# A helical minibinder against a clostridial shikimate kinase

The starting design was a 74-residue minibinder that laid two helices against shikimate kinase from Clostridia.

Target sequence: MGKHVIMTGFMGAGKTTVGKALAEKQKVPFLDTDQLIEEKAGMTISRIFETQGEEAFRKMETSVLEDLLKRNDQTVISVGGGLPLRDENRELLRKLGTVVYLQVKPETVLERLKGDHTRPMLQGGDAGERVRSLLEYRTPLYQKAADLVVDVDDKTVSRIAEKIIELL

Starting design: MSIADFSDEQYFNLLMDLYGIVAELRRLEKEAKGRGDEERLKAVRKALEEVAEIIYYVETMFESSLKRRRREAQ

Structure prediction before any mutation:
Amino acid sequence: MGKHVIMTGFMGAGKTTVGKALAEKQKVPFLDTDQLIEEKAGMTISRIFETQGEEAFRKMETSVLEDLLKRNDQTVISVGGGLPLRDENRELLRKLGTVVYLQVKPETVLERLKGDHTRPMLQGGDAGERVRSLLEYRTPLYQKAADLVVDVDDKTVSRIAEKIIELL
Amino acid sequence: MSIADFSDEQYFNLLMDLYGIVAELRRLEKEAKGRGDEERLKAVRKALEEVAEIIYYVETMFESSLKRRRREAQ
């Protein structure tokens, strides 16, 4: 198994927050593949889609993983929520290191995606069920990529990072 | 207006609509499976795959937008 720790999961699962805490505890750099892509391209991901198309972005995702394989140090890497869903990328993640899936409840995802809670009309009981349905569809795909599955709900960021360290 | 220019609210609303479609397709999948209706099951599963790809596209843009907004707020 390679030297990196890779944080995966649905958007809103806390990949960045937990990943940064883990990197701090391990005294290693924190990297974000989406940020690395934007830095290399000199533009936002939305702009990449608009000007070059989705397939160009997906190739950039794969290219960033290949670049990360060339590093000589240990890092914690957060990847975009869709990156682990492609077969090619899962092979590269396995070579990079330990893949951690941050598992999250639908209610937590919904809360984080709503932002400042100013849209009450969207809070019908239906919204939670919509997120649950997608997560149930996605869970097998994230689990297929993962070496470790860690629940994040009702735990502090520090406690989650400590749990990951115990399981490495 | 390009989807690339959506506000966080517009991304959220679009995703909730797409997630609703997934919920309905998963209900139809269970119904077709329970009946043994293999043609309908295949069609529903293909529709799920197509909607999932659209969701993946929209989610990638929204996640990127959220990360930028959070960096600018710090």

On the binder's first helix, F12, M16 and Y19 packed against a largely hydrophobic target surface including L110, L113, V131 and L134. Its second helix ran past target F10, M11 and F49, forming salt bridges from E59 to target R138, E63 to target K15, and K67, R68 and R71 to an acidic patch at target D32, D34 and E38.

All structures and outcomes here were computed, and experiments might show different effects on binding. Each round tested substitutions on the incumbent, the best design up to that point.

## The glycine loop and the rim

Round 1 tried T60E+E63L, and the modelled interface was about as good as before. Binder position 63 lost its salt bridge to target K15 and its hydrogen bond to the backbone of target G81. The new E60 took over that hydrogen bond, along with an unfavorable proximity to target D34, so one glutamate may have partly stood in for the other.

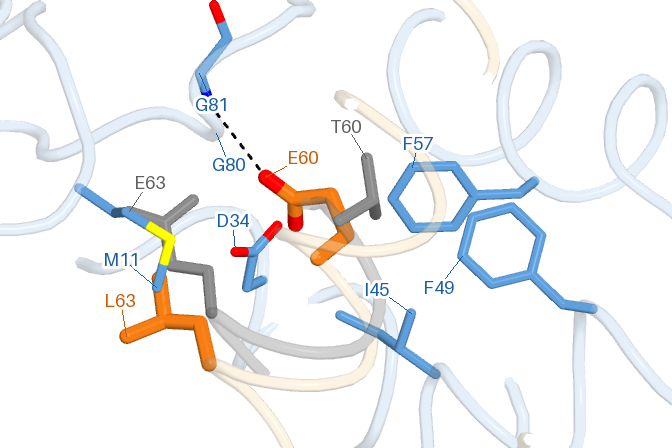
T60E+E63L near target M11, D34 and G81, with old side chains gray, new ones orange and target residues blue. Here and below, any dashes link polar atoms that lie close in one sampled model; some don't hold up in repeat predictions, and the text doesn't count them.

In round 2, N13L left predicted affinity essentially unchanged. Leucine packed on target L122, which asparagine had only grazed, but the extra hydrophobic contact brought no evident benefit.

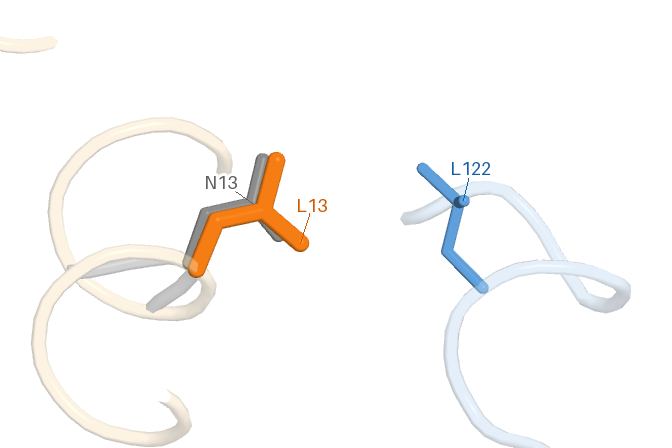
N13L beside target L122.

R71Q, in round 3, also made little difference to the modelled interface. The salt bridge to target E38 disappeared, while binder D5 gained one with target R47. Binder R68 still paired with E38, perhaps making the arginine at 71 dispensable.

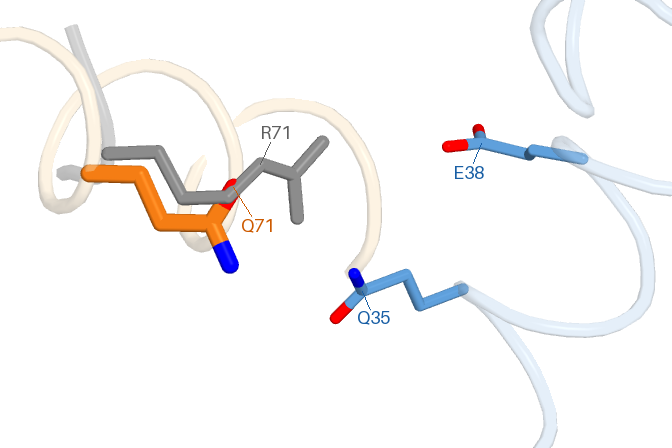
R71Q with target Q35 and E38.

## Around target M11 and R130

Round 4 introduced E59Y, and predicted affinity fell sharply. Tyrosine kept the packing on target F10 and M11 and even hydrogen-bonded to the M11 backbone, but it could not form the salt bridge to target R138. The added contacts apparently did not make up for the missing charge.

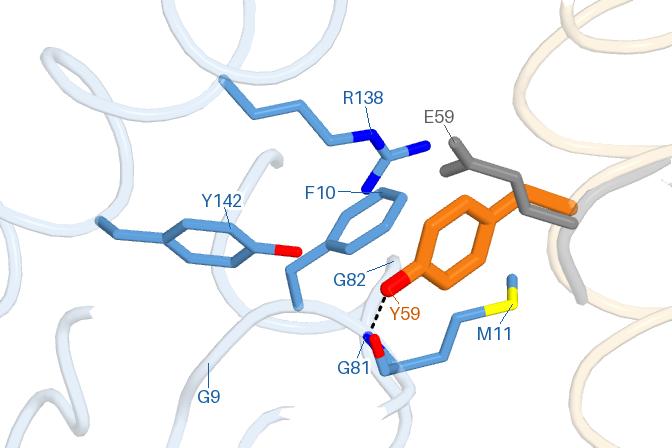
E59Y among target F10, M11, G81 and R138.

With M16F+A23L in round 5, predicted affinity held level. The phenylalanine spread onto target L113, M121, L122 and A127, and the leucine lay against target E129, R130 and S133. Meanwhile binder F12 lost some packing and binder D17 lost its salt bridge to R130, so gains and losses may have cancelled.

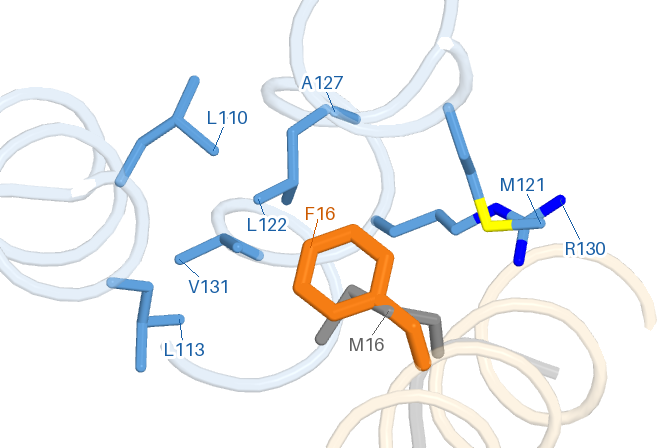
M16F with target L113, M121, L122, A127, R130 and V131.

The modelled interface deteriorated greatly with E59M in round 6. No reliable pose emerged, so the methionine's contacts could not be read. Like tyrosine, it offered no negative charge to target R138, a plausible shared cause.

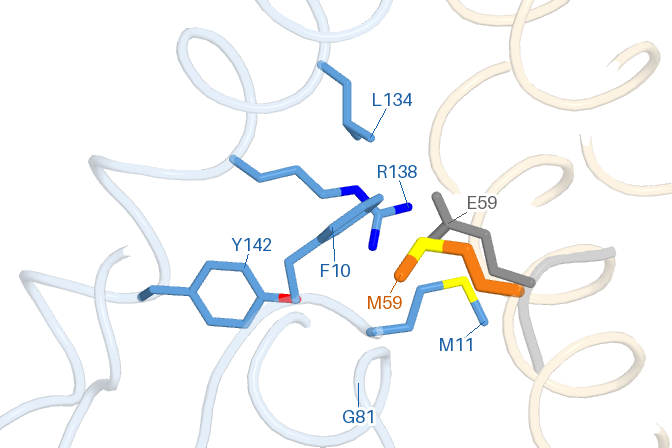
E59M near target F10, M11 and R138.

Round 7 tested G20Y, with no appreciable shift in predicted affinity. The ring packed on target R130, which glycine had scarcely reached, while binder D17 lost its salt bridge to that arginine. This looked like an even trade.

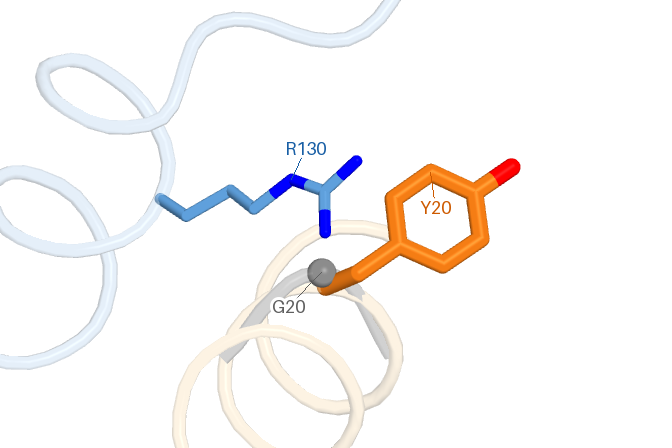
G20Y beside target R130.

In round 8, L15Y caused a large fall in predicted affinity. Leucine had only brushed target M11, whereas tyrosine packed on it and on target L134. Binder Y19 and E59 both lost their packing on target F10, and binder Y56 lost its hydrogen bond to target E61. The bulkier ring probably crowded its neighbors out of position.

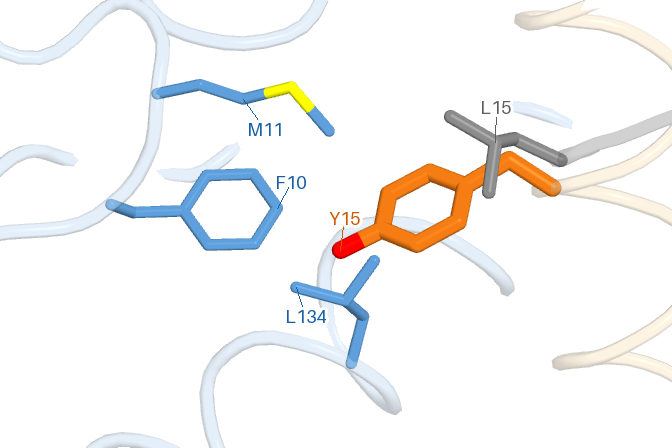
L15Y with target F10, M11 and L134.

F62L came in round 9, and the modelled interface neither improved nor deteriorated noticeably. Leucine kept the contact with target M11 but no longer reached target L113, suggesting that a smaller hydrophobic side chain sufficed here.

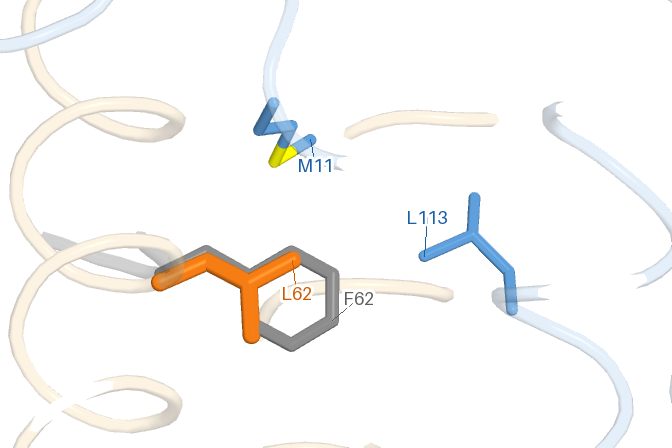
F62L next to target M11 and L113.

## The acidic patch and the middle of the second helix

Predicted affinity stayed about the same with K67N in round 10. Lysine had formed salt bridges with target D32 and D34, while asparagine made no lasting contact. Such ion pairs often contribute little when water can readily replace them, which may have applied here.

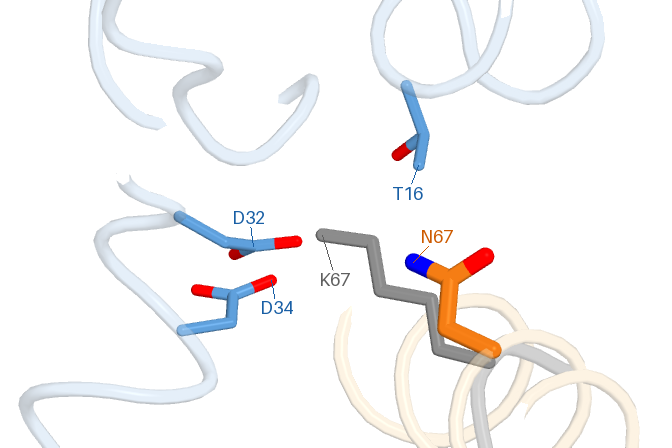
K67N near target D32 and D34.

Round 11 combined A52G+E63F, and the modelled interface deteriorated. Glycine gave up alanine's packing on target Y137. Phenylalanine still touched target M11 but lost the bonds to target K15 and G81, and this time no glutamate at binder position 60 stepped in. Glycine also tends to destabilize helices, so either substitution could have been responsible.

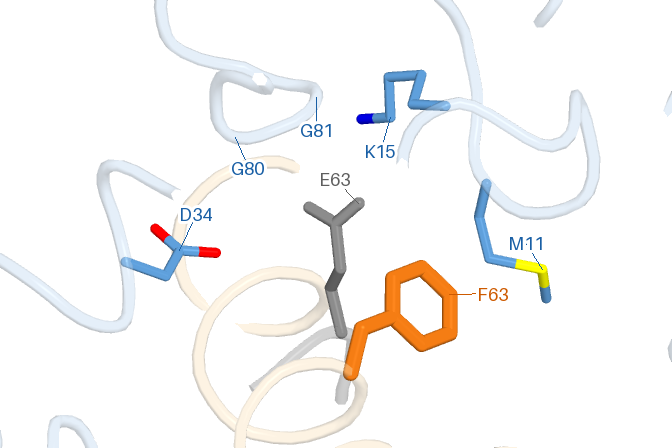
E63F with target M11, K15, D34 and G81.

In round 12, E59D+K67S lowered predicted affinity steeply. Aspartate retained the salt bridge to target R138 but, being a methylene shorter, no longer packed on target F10 and M11. Serine lost the lysine's salt bridges, a loss tolerated in round 10. Suspicion therefore fell on position 59, although E59D was not tested alone. Glutamate seemed to supply both the charge and the reach this site needed.

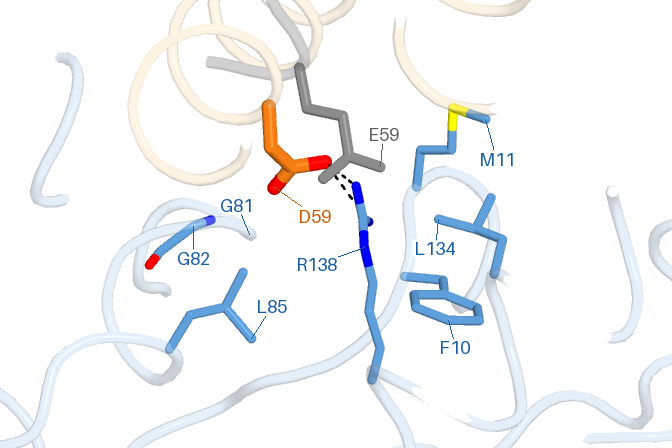
E59D among target F10, M11 and R138.

## The faces near target A127, F49 and L85

Round 13 brought M16I+Y57K, and predicted affinity rose. Isoleucine packed on target A127 in place of V131 and kept the backbone hydrogen bond to target R130. Lysine preserved tyrosine's packing on target F49 and put a positive charge near target E54, which may have suited that acidic neighborhood, though no salt bridge appeared. Binder R26 also gained a hydrogen bond to the backbone of target S133. Neither substitution could be credited separately, and both were carried forward in the new incumbent.

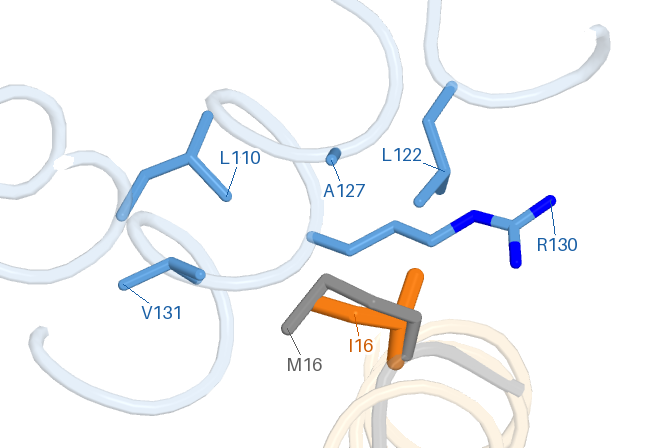
M16I with target A127, R130 and V131.

With Y56V in round 14, the modelled interface improved. Tyrosine had packed on target R58 and G82 and hydrogen-bonded to target E61. Valine gave up all of this and packed on target L85 instead. A compact hydrophobic group may have fitted more comfortably than a long polar ring, and the substitution joined the incumbent.

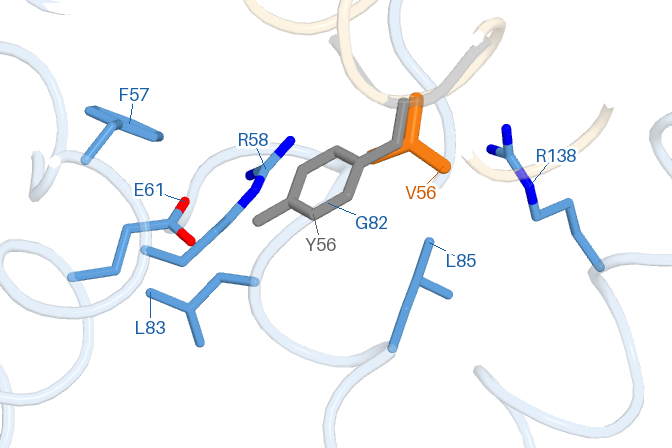
Y56V among target R58, E61, G82 and L85.

## The first helix near target L134 and R119

Y19Q, in round 15, made predicted affinity fall. Glutamine still touched target R130 and L134 but exchanged target V131 for S133. Binder D17 and R26 lost their salt bridges to target R130 and E136, respectively. The aromatic ring had probably covered this hydrophobic surface better and steadied the neighboring contacts.

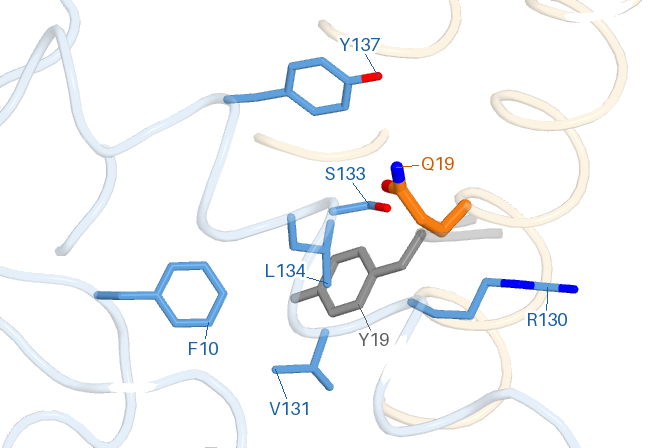
Y19Q with target R130, V131, S133 and L134.

Round 16 tried N13T, which had little effect on the modelled interface. Asparagine had packed on target R119 in the incumbent, whereas threonine found no stable partner. Together with N13L, this suggested a permissive position.

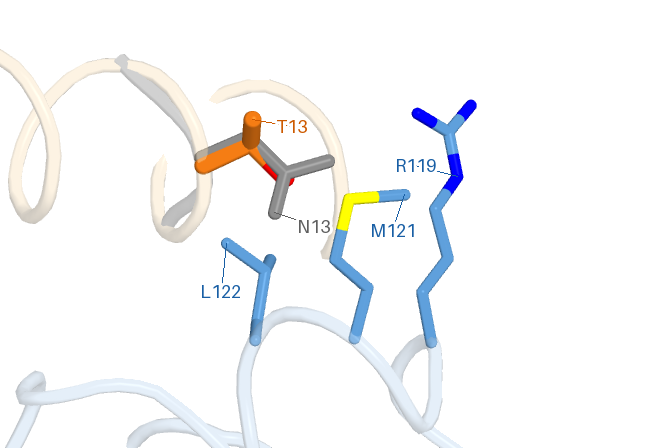
N13T near target R119 and L122.

## The whole interface

The best design was the one from round 14, carrying M16I+Y56V+Y57K. Its interface was confidently modelled, and its predicted affinity exceeded that of the start.

Final design: MSIADFSDEQYFNLLIDLYGIVAELRRLEKEAKGRGDEERLKAVRKALEEVAEIIVKVETMFESSLKRRRREAQ

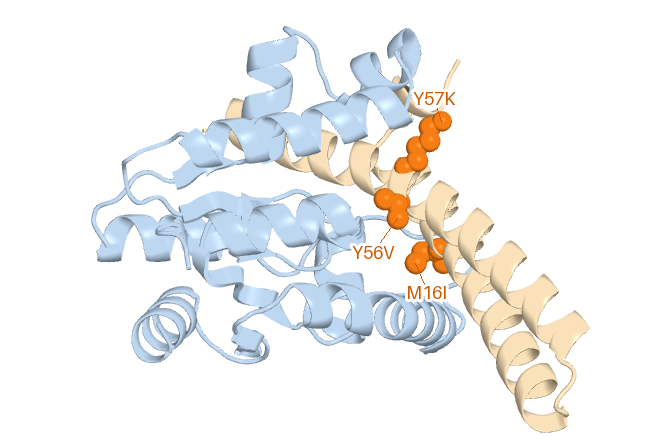
The final complex, with the target pale blue, the binder pale orange and the side chains that differ from the start as orange spheres.

The predictions favor a binder anchored by glutamate at position 59, pairing with target R138 while packing on target F10 and M11. They favor an aromatic ring at binder position 19 over target V131 and L134, and a compact hydrophobic residue at 56 against target L85. Isoleucine at 16 and lysine at 57 are supported as a pair. Binder positions 13, 20, 62, 67 and 71 appear more forgiving.

The changes to avoid are removing the charge at 59, probably shortening that side chain, placing a bulky ring at 15, replacing the ring at 19 with glutamine, and combining glycine at 52 with phenylalanine at 63. Against this target, the predictions favor side chains that match their site in size and charge over ones that simply touch more of it.